The target was a polymerase nucleotidyl transferase domain-containing protein from Hyphomicrobiales: MMSQDEIKRRILAMQSELQARGVSHIALFGSRARGDARPDSDVDLMIDVDDPRFSIIDLVGVEQDLSEHIGLPVQITLRRSLSERLARATRDERIELF

The starting design was a 92-residue minibinder: SRERKRQINIDIAAVIREVYLNLREPGAVERFARDLREIKRKASAAGRESERAFNKQARRFLTELIEDLEERGADPRAIRGLKEVRRELLGN

Structure prediction before any mutation:
Amino acid sequence: MMSQDEIKRRILAMQSELQARGVSHIALFGSRARGDARPDSDVDLMIDVDDPRFSIIDLVGVEQDLSEHIGLPVQITLRRSLSERLARATRDERIELF
Amino acid sequence: SRERKRQINIDIAAVIREVYLNLREPGAVERFARDLREIKRKASAAGRESERAFNKQARRFLTELIEDLEERGADPRAIRGLKEVRRELLGN
């Protein structure tokens, strides 16, 4: 099973590209952050964007590119779309990457 | 399986991109609905795990698409159509 440290390294390797596409912050959450992931668990990522032109096309593209680079399915949640319940549930488990 | 989940995600992403890029064309939402139903049919035929993977990913991307279009002030008729597709296929 891919380790949390390897997942973090692969995400950080894309930092400049992600920032150029409008991603200002990214955090890991969910089972991969908690340490209770299965080998087939998704990689749950929370992102901030600083470009109001960032669209669903950009979101889909970033998610697919990250999934290809990491080698695991990626699911992105935009911070602006975060429900209060999900925000509360994930607050203590988040691992900020950049 | 992981490979099946990956293919479902790729297929849904493609249909989402297509409707976003062509939203102004006549029949765009109808084509979207047809294509998404076909992905759902294939996922359901492959088993409950694949169906759950479809439902999760389709809900995520369709909800984000609708929110993005609402923020941008897209045609309210198109938005209503997309909400109806979500209700029909995903049970809200």

The site centred on a target helix presenting nonpolar Ile56, Ile57, Leu59 and Val60 beside polar Glu63 and Gln64. It extended to a strand carrying Gln75 and Ile76, and to loops around Asp40, Phe54 and Pro73. The binder met this surface with its first and third helices. All structures and binding outcomes were computed, and none was measured. Each step mutated the best design so far, termed the template.

## Step 1: R2Y and I16G

Under R2Y and I16G, predicted binding was worse. In the binder's first helix, Tyr2 reached target Gly71 and Leu72 in addition to Pro73, whereas Gly16 gave up isoleucine's contact with target Ile56. Lost packing and glycine's tendency to loosen helices were plausible causes, although the mutations were not separated.

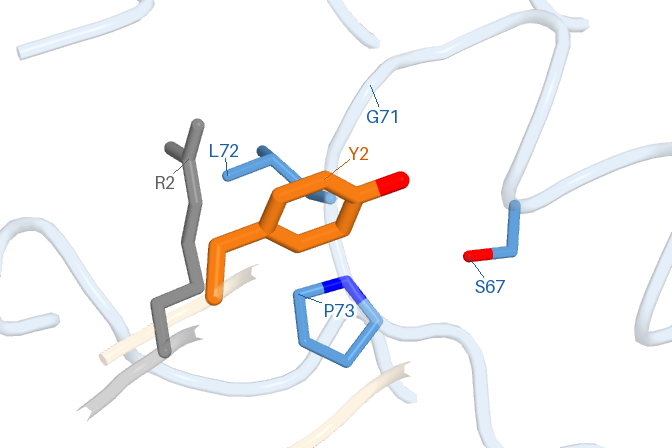
R2Y is shown with the old side chain gray, the new one orange, and target Ser67, Gly71, Leu72 and Pro73 blue. The close-ups each come from a single predicted structure, whose polar contacts are dashed; some don't hold up in repeat predictions, and the text doesn't count them.

## Step 2: R17K and R60D

Once R17K and R60D were introduced, the predicted interaction weakened sharply, leaving no reliable binding geometry. Binder Arg17 had lain against target Ile57 and Val60 and hydrogen-bonded to Gln64. Binder Arg60 had formed a salt bridge with target Glu63 and a hydrogen bond to the Ile76 backbone. Aspartate would probably repel Glu63, but Lys17 may have shared responsibility.

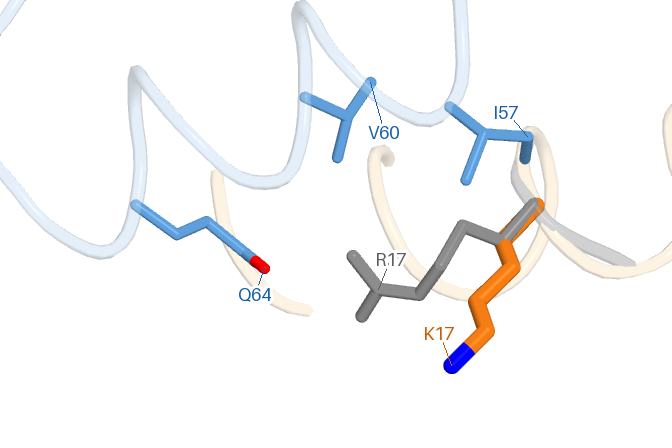
R17K is overlaid on the template's pose, beside target Ile57, Val60 and Gln64.

## Step 3: R72D

Next to the template, the R72D variant was predicted to bind worse. Arg72, in the binder's third helix, had hydrogen-bonded to the backbone of target Arg53 and Phe54. Aspartate, shorter and unable to donate such bonds, kept no consistent contact, which probably explained the decline.

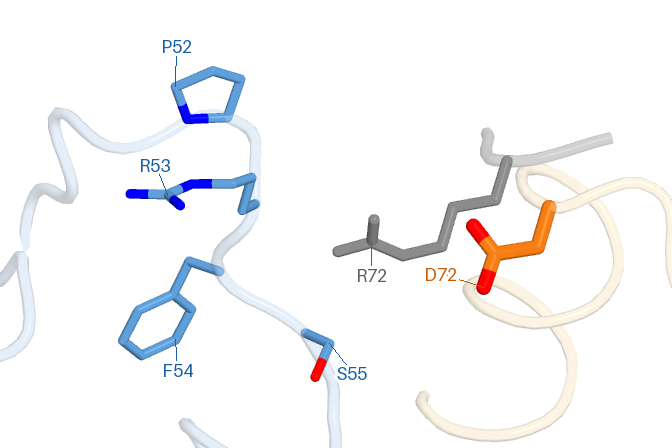
R72D is shown with target Pro52, Arg53, Phe54 and Ser55.

## Step 4: K5R

K5R was likely a wash for predicted binding, and the template kept Lys5. This first-helix lysine had only grazed target Asp40, while arginine hydrogen-bonded to that residue's backbone and formed a salt bridge with target Asp42. The contacts did not explain the absence of a gain.

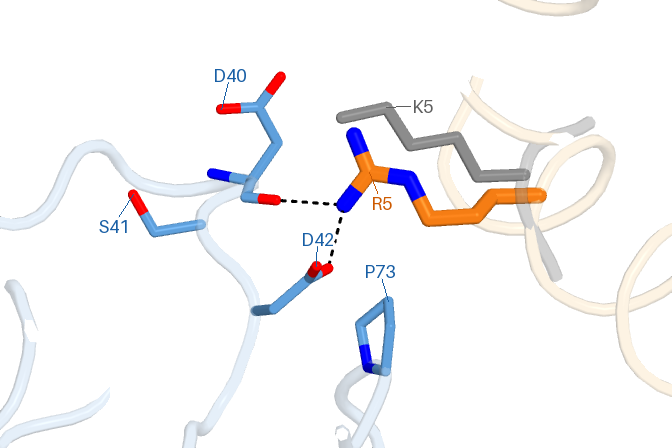
K5R is shown with target Asp40, Ser41, Asp42 and Pro73.

## Step 5: A13F

Under A13F, modelled binding was far worse, and the binder could not be placed with confidence. Ala13, in its first helix, had lightly touched target Val60 and Gln64. A phenyl ring was probably too bulky for the space between the two helices.

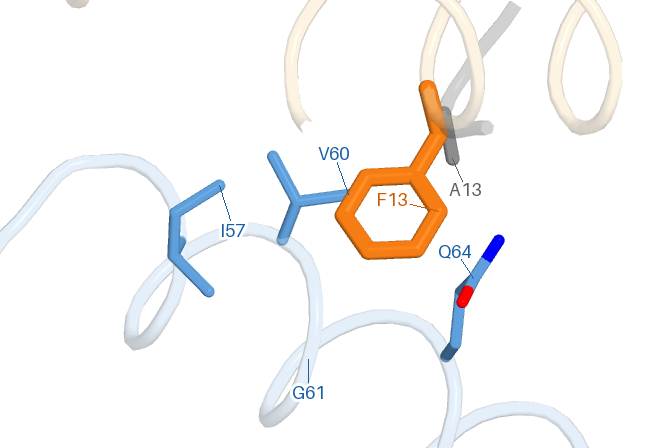
A13F is shown with target Ile57, Val60, Gly61 and Gln64.

## Step 6: L65W

With L65W introduced, the computed interaction weakened greatly. Leu65 of the binder's third helix had rested on target Ile56, a pairing of aliphatic side chains. Tryptophan gave no dependable complex, suggesting that hydrophobicity could not compensate for excess size here.

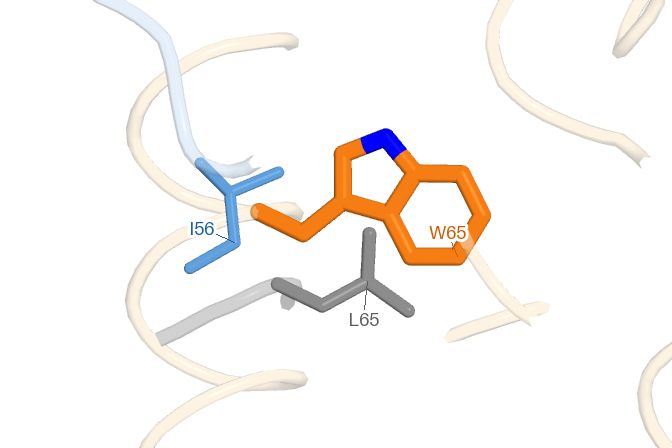
L65W is shown with target Ile56.

## Step 7: Y20W

Compared with the template, the Y20W variant was predicted to bind about equally well, and it was not retained. Tyr20 in the binder's first helix had covered target Ile56 and Ile57, and tryptophan did likewise while also reaching Ser55. Either aromatic face apparently served this nonpolar patch.

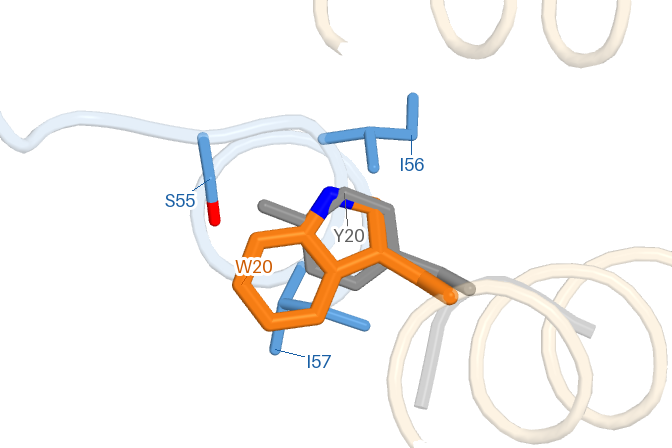
Y20W is shown with target Ser55, Ile56 and Ile57.

## Step 8: I10K

I10K was a predicted improvement and entered the template. Both side chains merely brushed target Gln64 from the binder's first helix. Elsewhere, binder Arg6 settled against target Gly71, Leu72 and Pro73, and binder Glu64 lost its hydrogen bond to target Ser81. Lysine may have suited a position near the target's acidic Glu68, but its direct contacts offered no explanation.

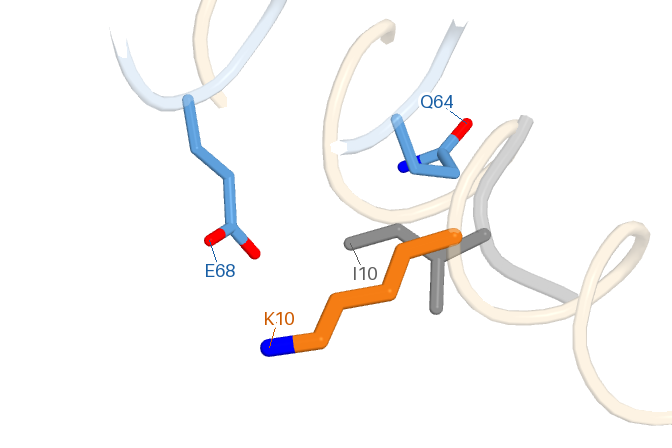
I10K is shown with target Gln64 and Glu68.

## Step 9: Y20F

Under Y20F, predicted binding was essentially unaffected, and the template kept Tyr20. Phenylalanine preserved the packing against target Ile56 and Ile57 and added Ser55, although binder Arg6 lost its contacts with the target's Pro73 loop. The tyrosine hydroxyl therefore seemed dispensable.

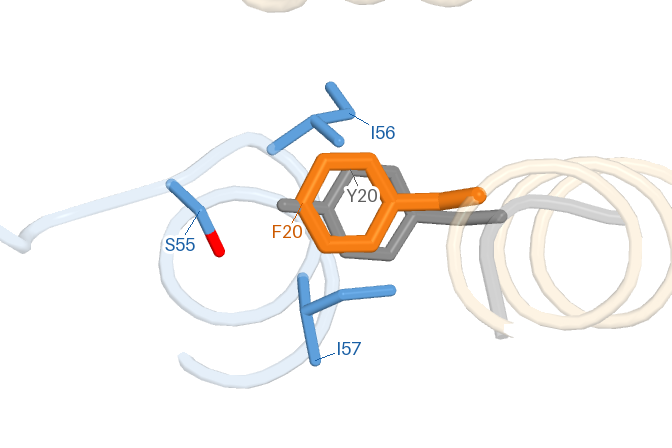
Y20F is shown with target Ser55, Ile56 and Ile57.

## Step 10: F61H

Once F61H was introduced, the modelled interaction weakened severely, and no trustworthy arrangement emerged. Phe61 of the binder's third helix had pressed against target Val60 and Glu63. The smaller, more polar histidine ring was presumably a poor partner for the valine.

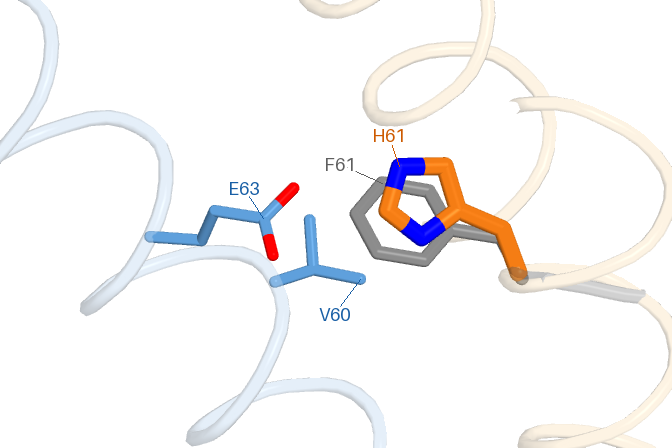
F61H is overlaid on the template's pose, beside target Val60 and Glu63.

## Step 11: Y20Q

Relative to the template, the Y20Q variant was predicted to bind far worse, and its placement became uncertain. Glutamine replaced the ring covering target Ile56 and Ile57 with a flexible polar amide. Since tryptophan and phenylalanine had been tolerated, a broad nonpolar surface appeared to be what mattered.

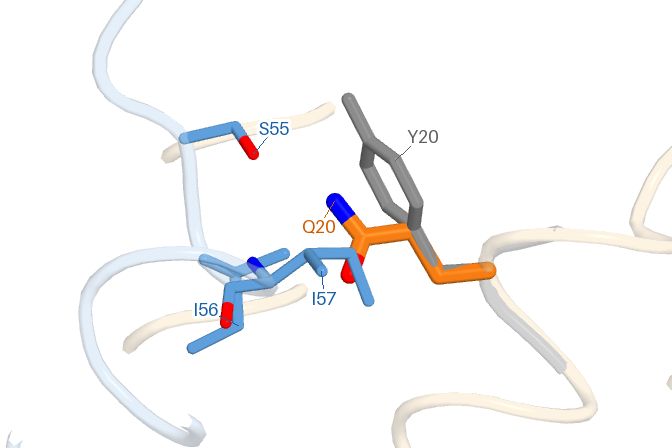
Y20Q is overlaid on the template's pose, beside target Ser55, Ile56 and Ile57.

## Step 12: I16L

I16L was likely a setback for computed binding. In this template, Ile16 only skimmed target Ile56 and Val60, and leucine added just a glancing contact with Ile57. However, binder Leu65 and Asp68 lost their packing against target Ile56 and Ser55, respectively. The altered branching may have disturbed how the binder's helices sat together.

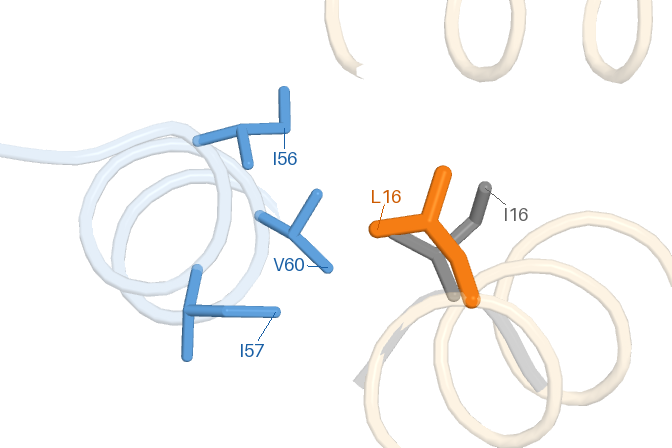
I16L is shown with target Ile56, Ile57 and Val60.

## Step 13: A13I

Under A13I, expected binding was worse. Binder Ala13 sat against target Gln64, and isoleucine also reached Val60. Along the same helix, binder Arg2 lost contact with target Leu72, and binder Lys5 with target Asp42 and Pro73. The added bulk may have displaced the helix, consistent with the result for phenylalanine.

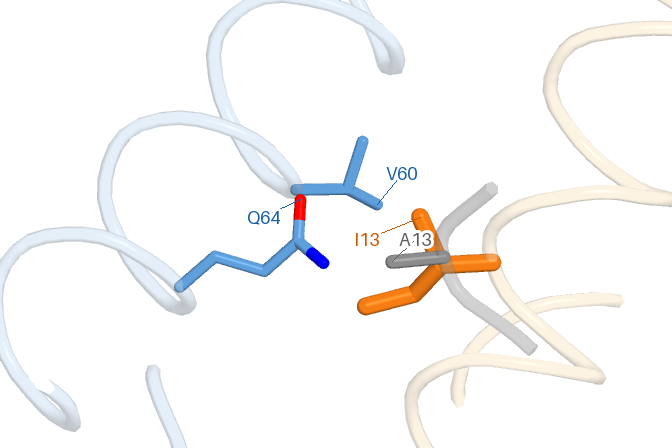
A13I is shown with target Val60 and Gln64.

## Step 14: A13N

After A13N was introduced, the predicted interaction weakened greatly. Asparagine leaned on target Val60 instead of Gln64, while binder Phe61 gained contacts with target Ile56 and Leu59. Confining a polar amide beside valine probably added a desolvation cost to the crowding at this position.

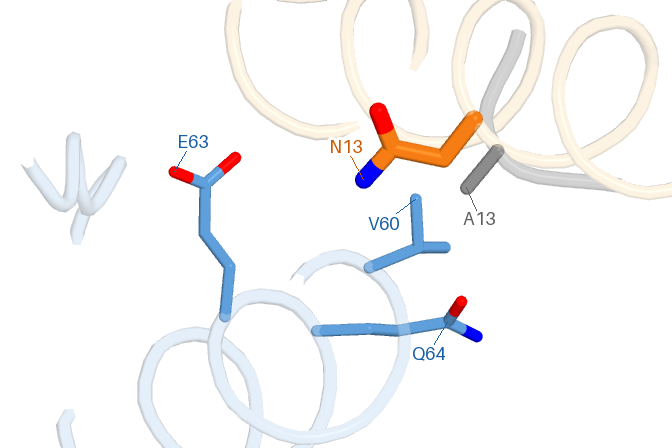
A13N is shown with target Val60, Glu63 and Gln64.

## Step 15: R6M

Next to the template, the R6M variant was predicted to bind better, and it was carried forward. Arg6, in the binder's first helix, had hydrogen-bonded to target Ser67 and lain along Gly71, Leu72 and Pro73. Methionine kept the packing without the hydrogen bond, suggesting that this largely nonpolar loop preferred an uncharged, hydrophobic partner.

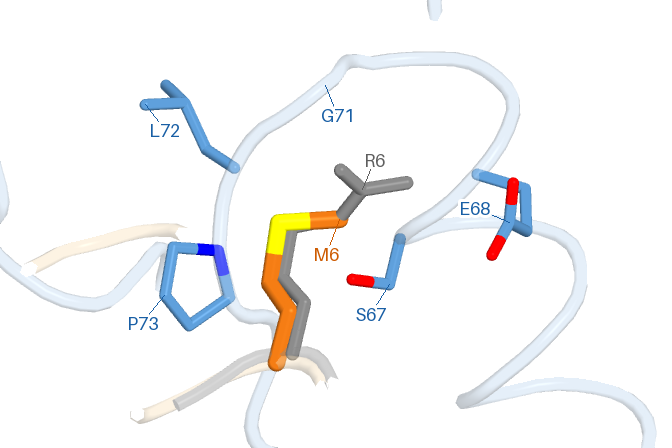
R6M is shown with target Ser67, Glu68, Gly71, Leu72 and Pro73.

## Step 16: M6Q

M6Q was a predicted setback, so the template retained Met6. Glutamine hydrogen-bonded to the side chain and backbone of target Ser67 and still touched Pro73, but gave up Gly71 and Leu72. Covering the loop again seemed more valuable than bonding to the serine.

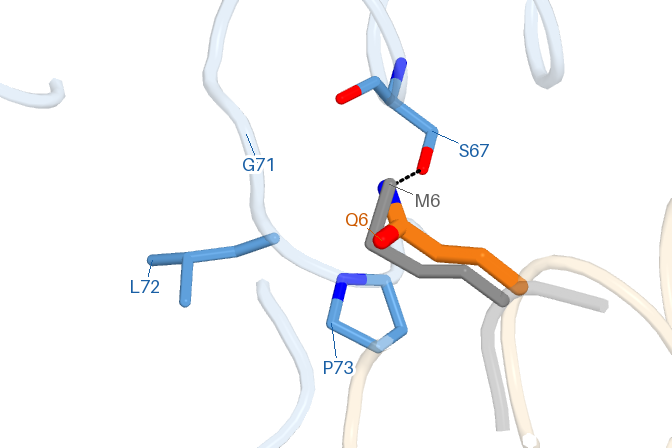
M6Q is shown with target Ser67, Gly71, Leu72 and Pro73.

## Step 17: R2I and E64L

Under R2I and E64L, predicted binding was far better, and both were kept. Binder Ile2 retained arginine's contacts with target Asp40 and Leu72, but not Pro73. In the third helix, binder Glu64 had lain against target Leu59, whereas Leu64 met target Ile56. Binder Asp68 gained a hydrogen bond to the backbone of target Ile56, and binder Arg72 lost its bond to target Arg53. Replacing a charge beside the hydrophobic patch plausibly helped, but neither mutation was tested alone.

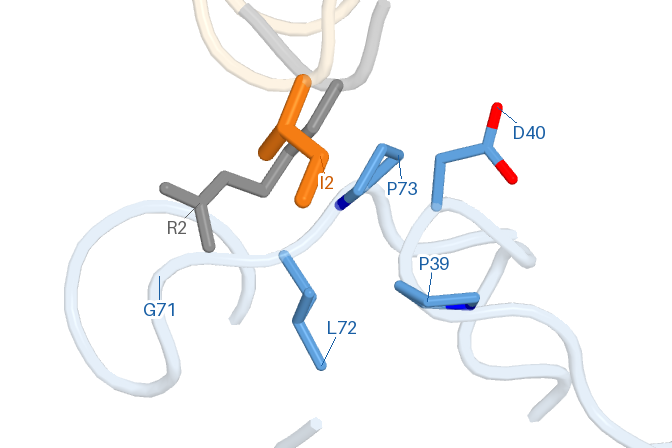
R2I is shown with target Pro39, Asp40, Gly71, Leu72 and Pro73.

## The resulting design and the target's preferences

The design with the best predicted binding, far ahead of the start, combined R2I, R6M, I10K and E64L: SIERKMQINKDIAAVIREVYLNLREPGAVERFARDLREIKRKASAAGRESERAFNKQARRFLTLLIEDLEERGADPRAIRGLKEVRRELLGN

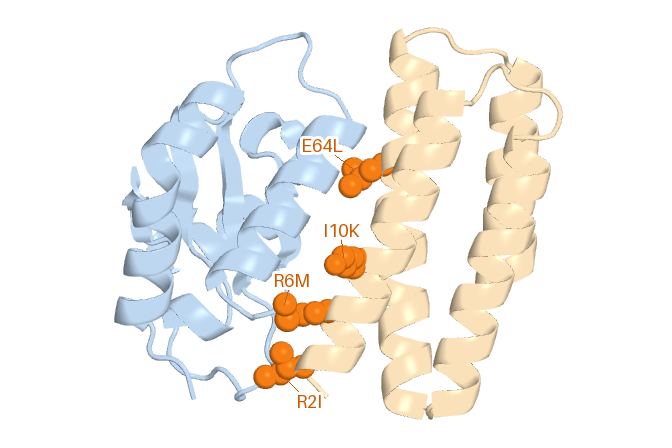
The final complex is shown with the target pale blue, the binder pale orange, and side chains differing from the start as orange spheres.

The predictions favored nonpolar coverage of target Ile56, Ile57 and Val60. On the binder, this meant an aromatic ring at position 20 and phenylalanine at 61, supported by Ile16 and Leu65, with a small alanine at 13. Methionine was preferred at position 6, against the target's Pro73 loop, and lysine over isoleucine at 10. Binder Ile2 and Leu64 were favored as a pair.

Around this packing, the preferred designs kept binder Arg60 opposite target Glu63, Arg72 against the backbone of target Phe54, and Arg17 over target Ile57, although positions 17 and 60 were only tested together. The predictions disfavored extra bulk at binder positions 13 and 65, altered branching at 16, glutamine at 6 or 20, histidine at 61, and aspartate at 72 and probably 60. Overall, they rewarded well-fitted nonpolar surfaces more consistently than additional hydrogen bonds.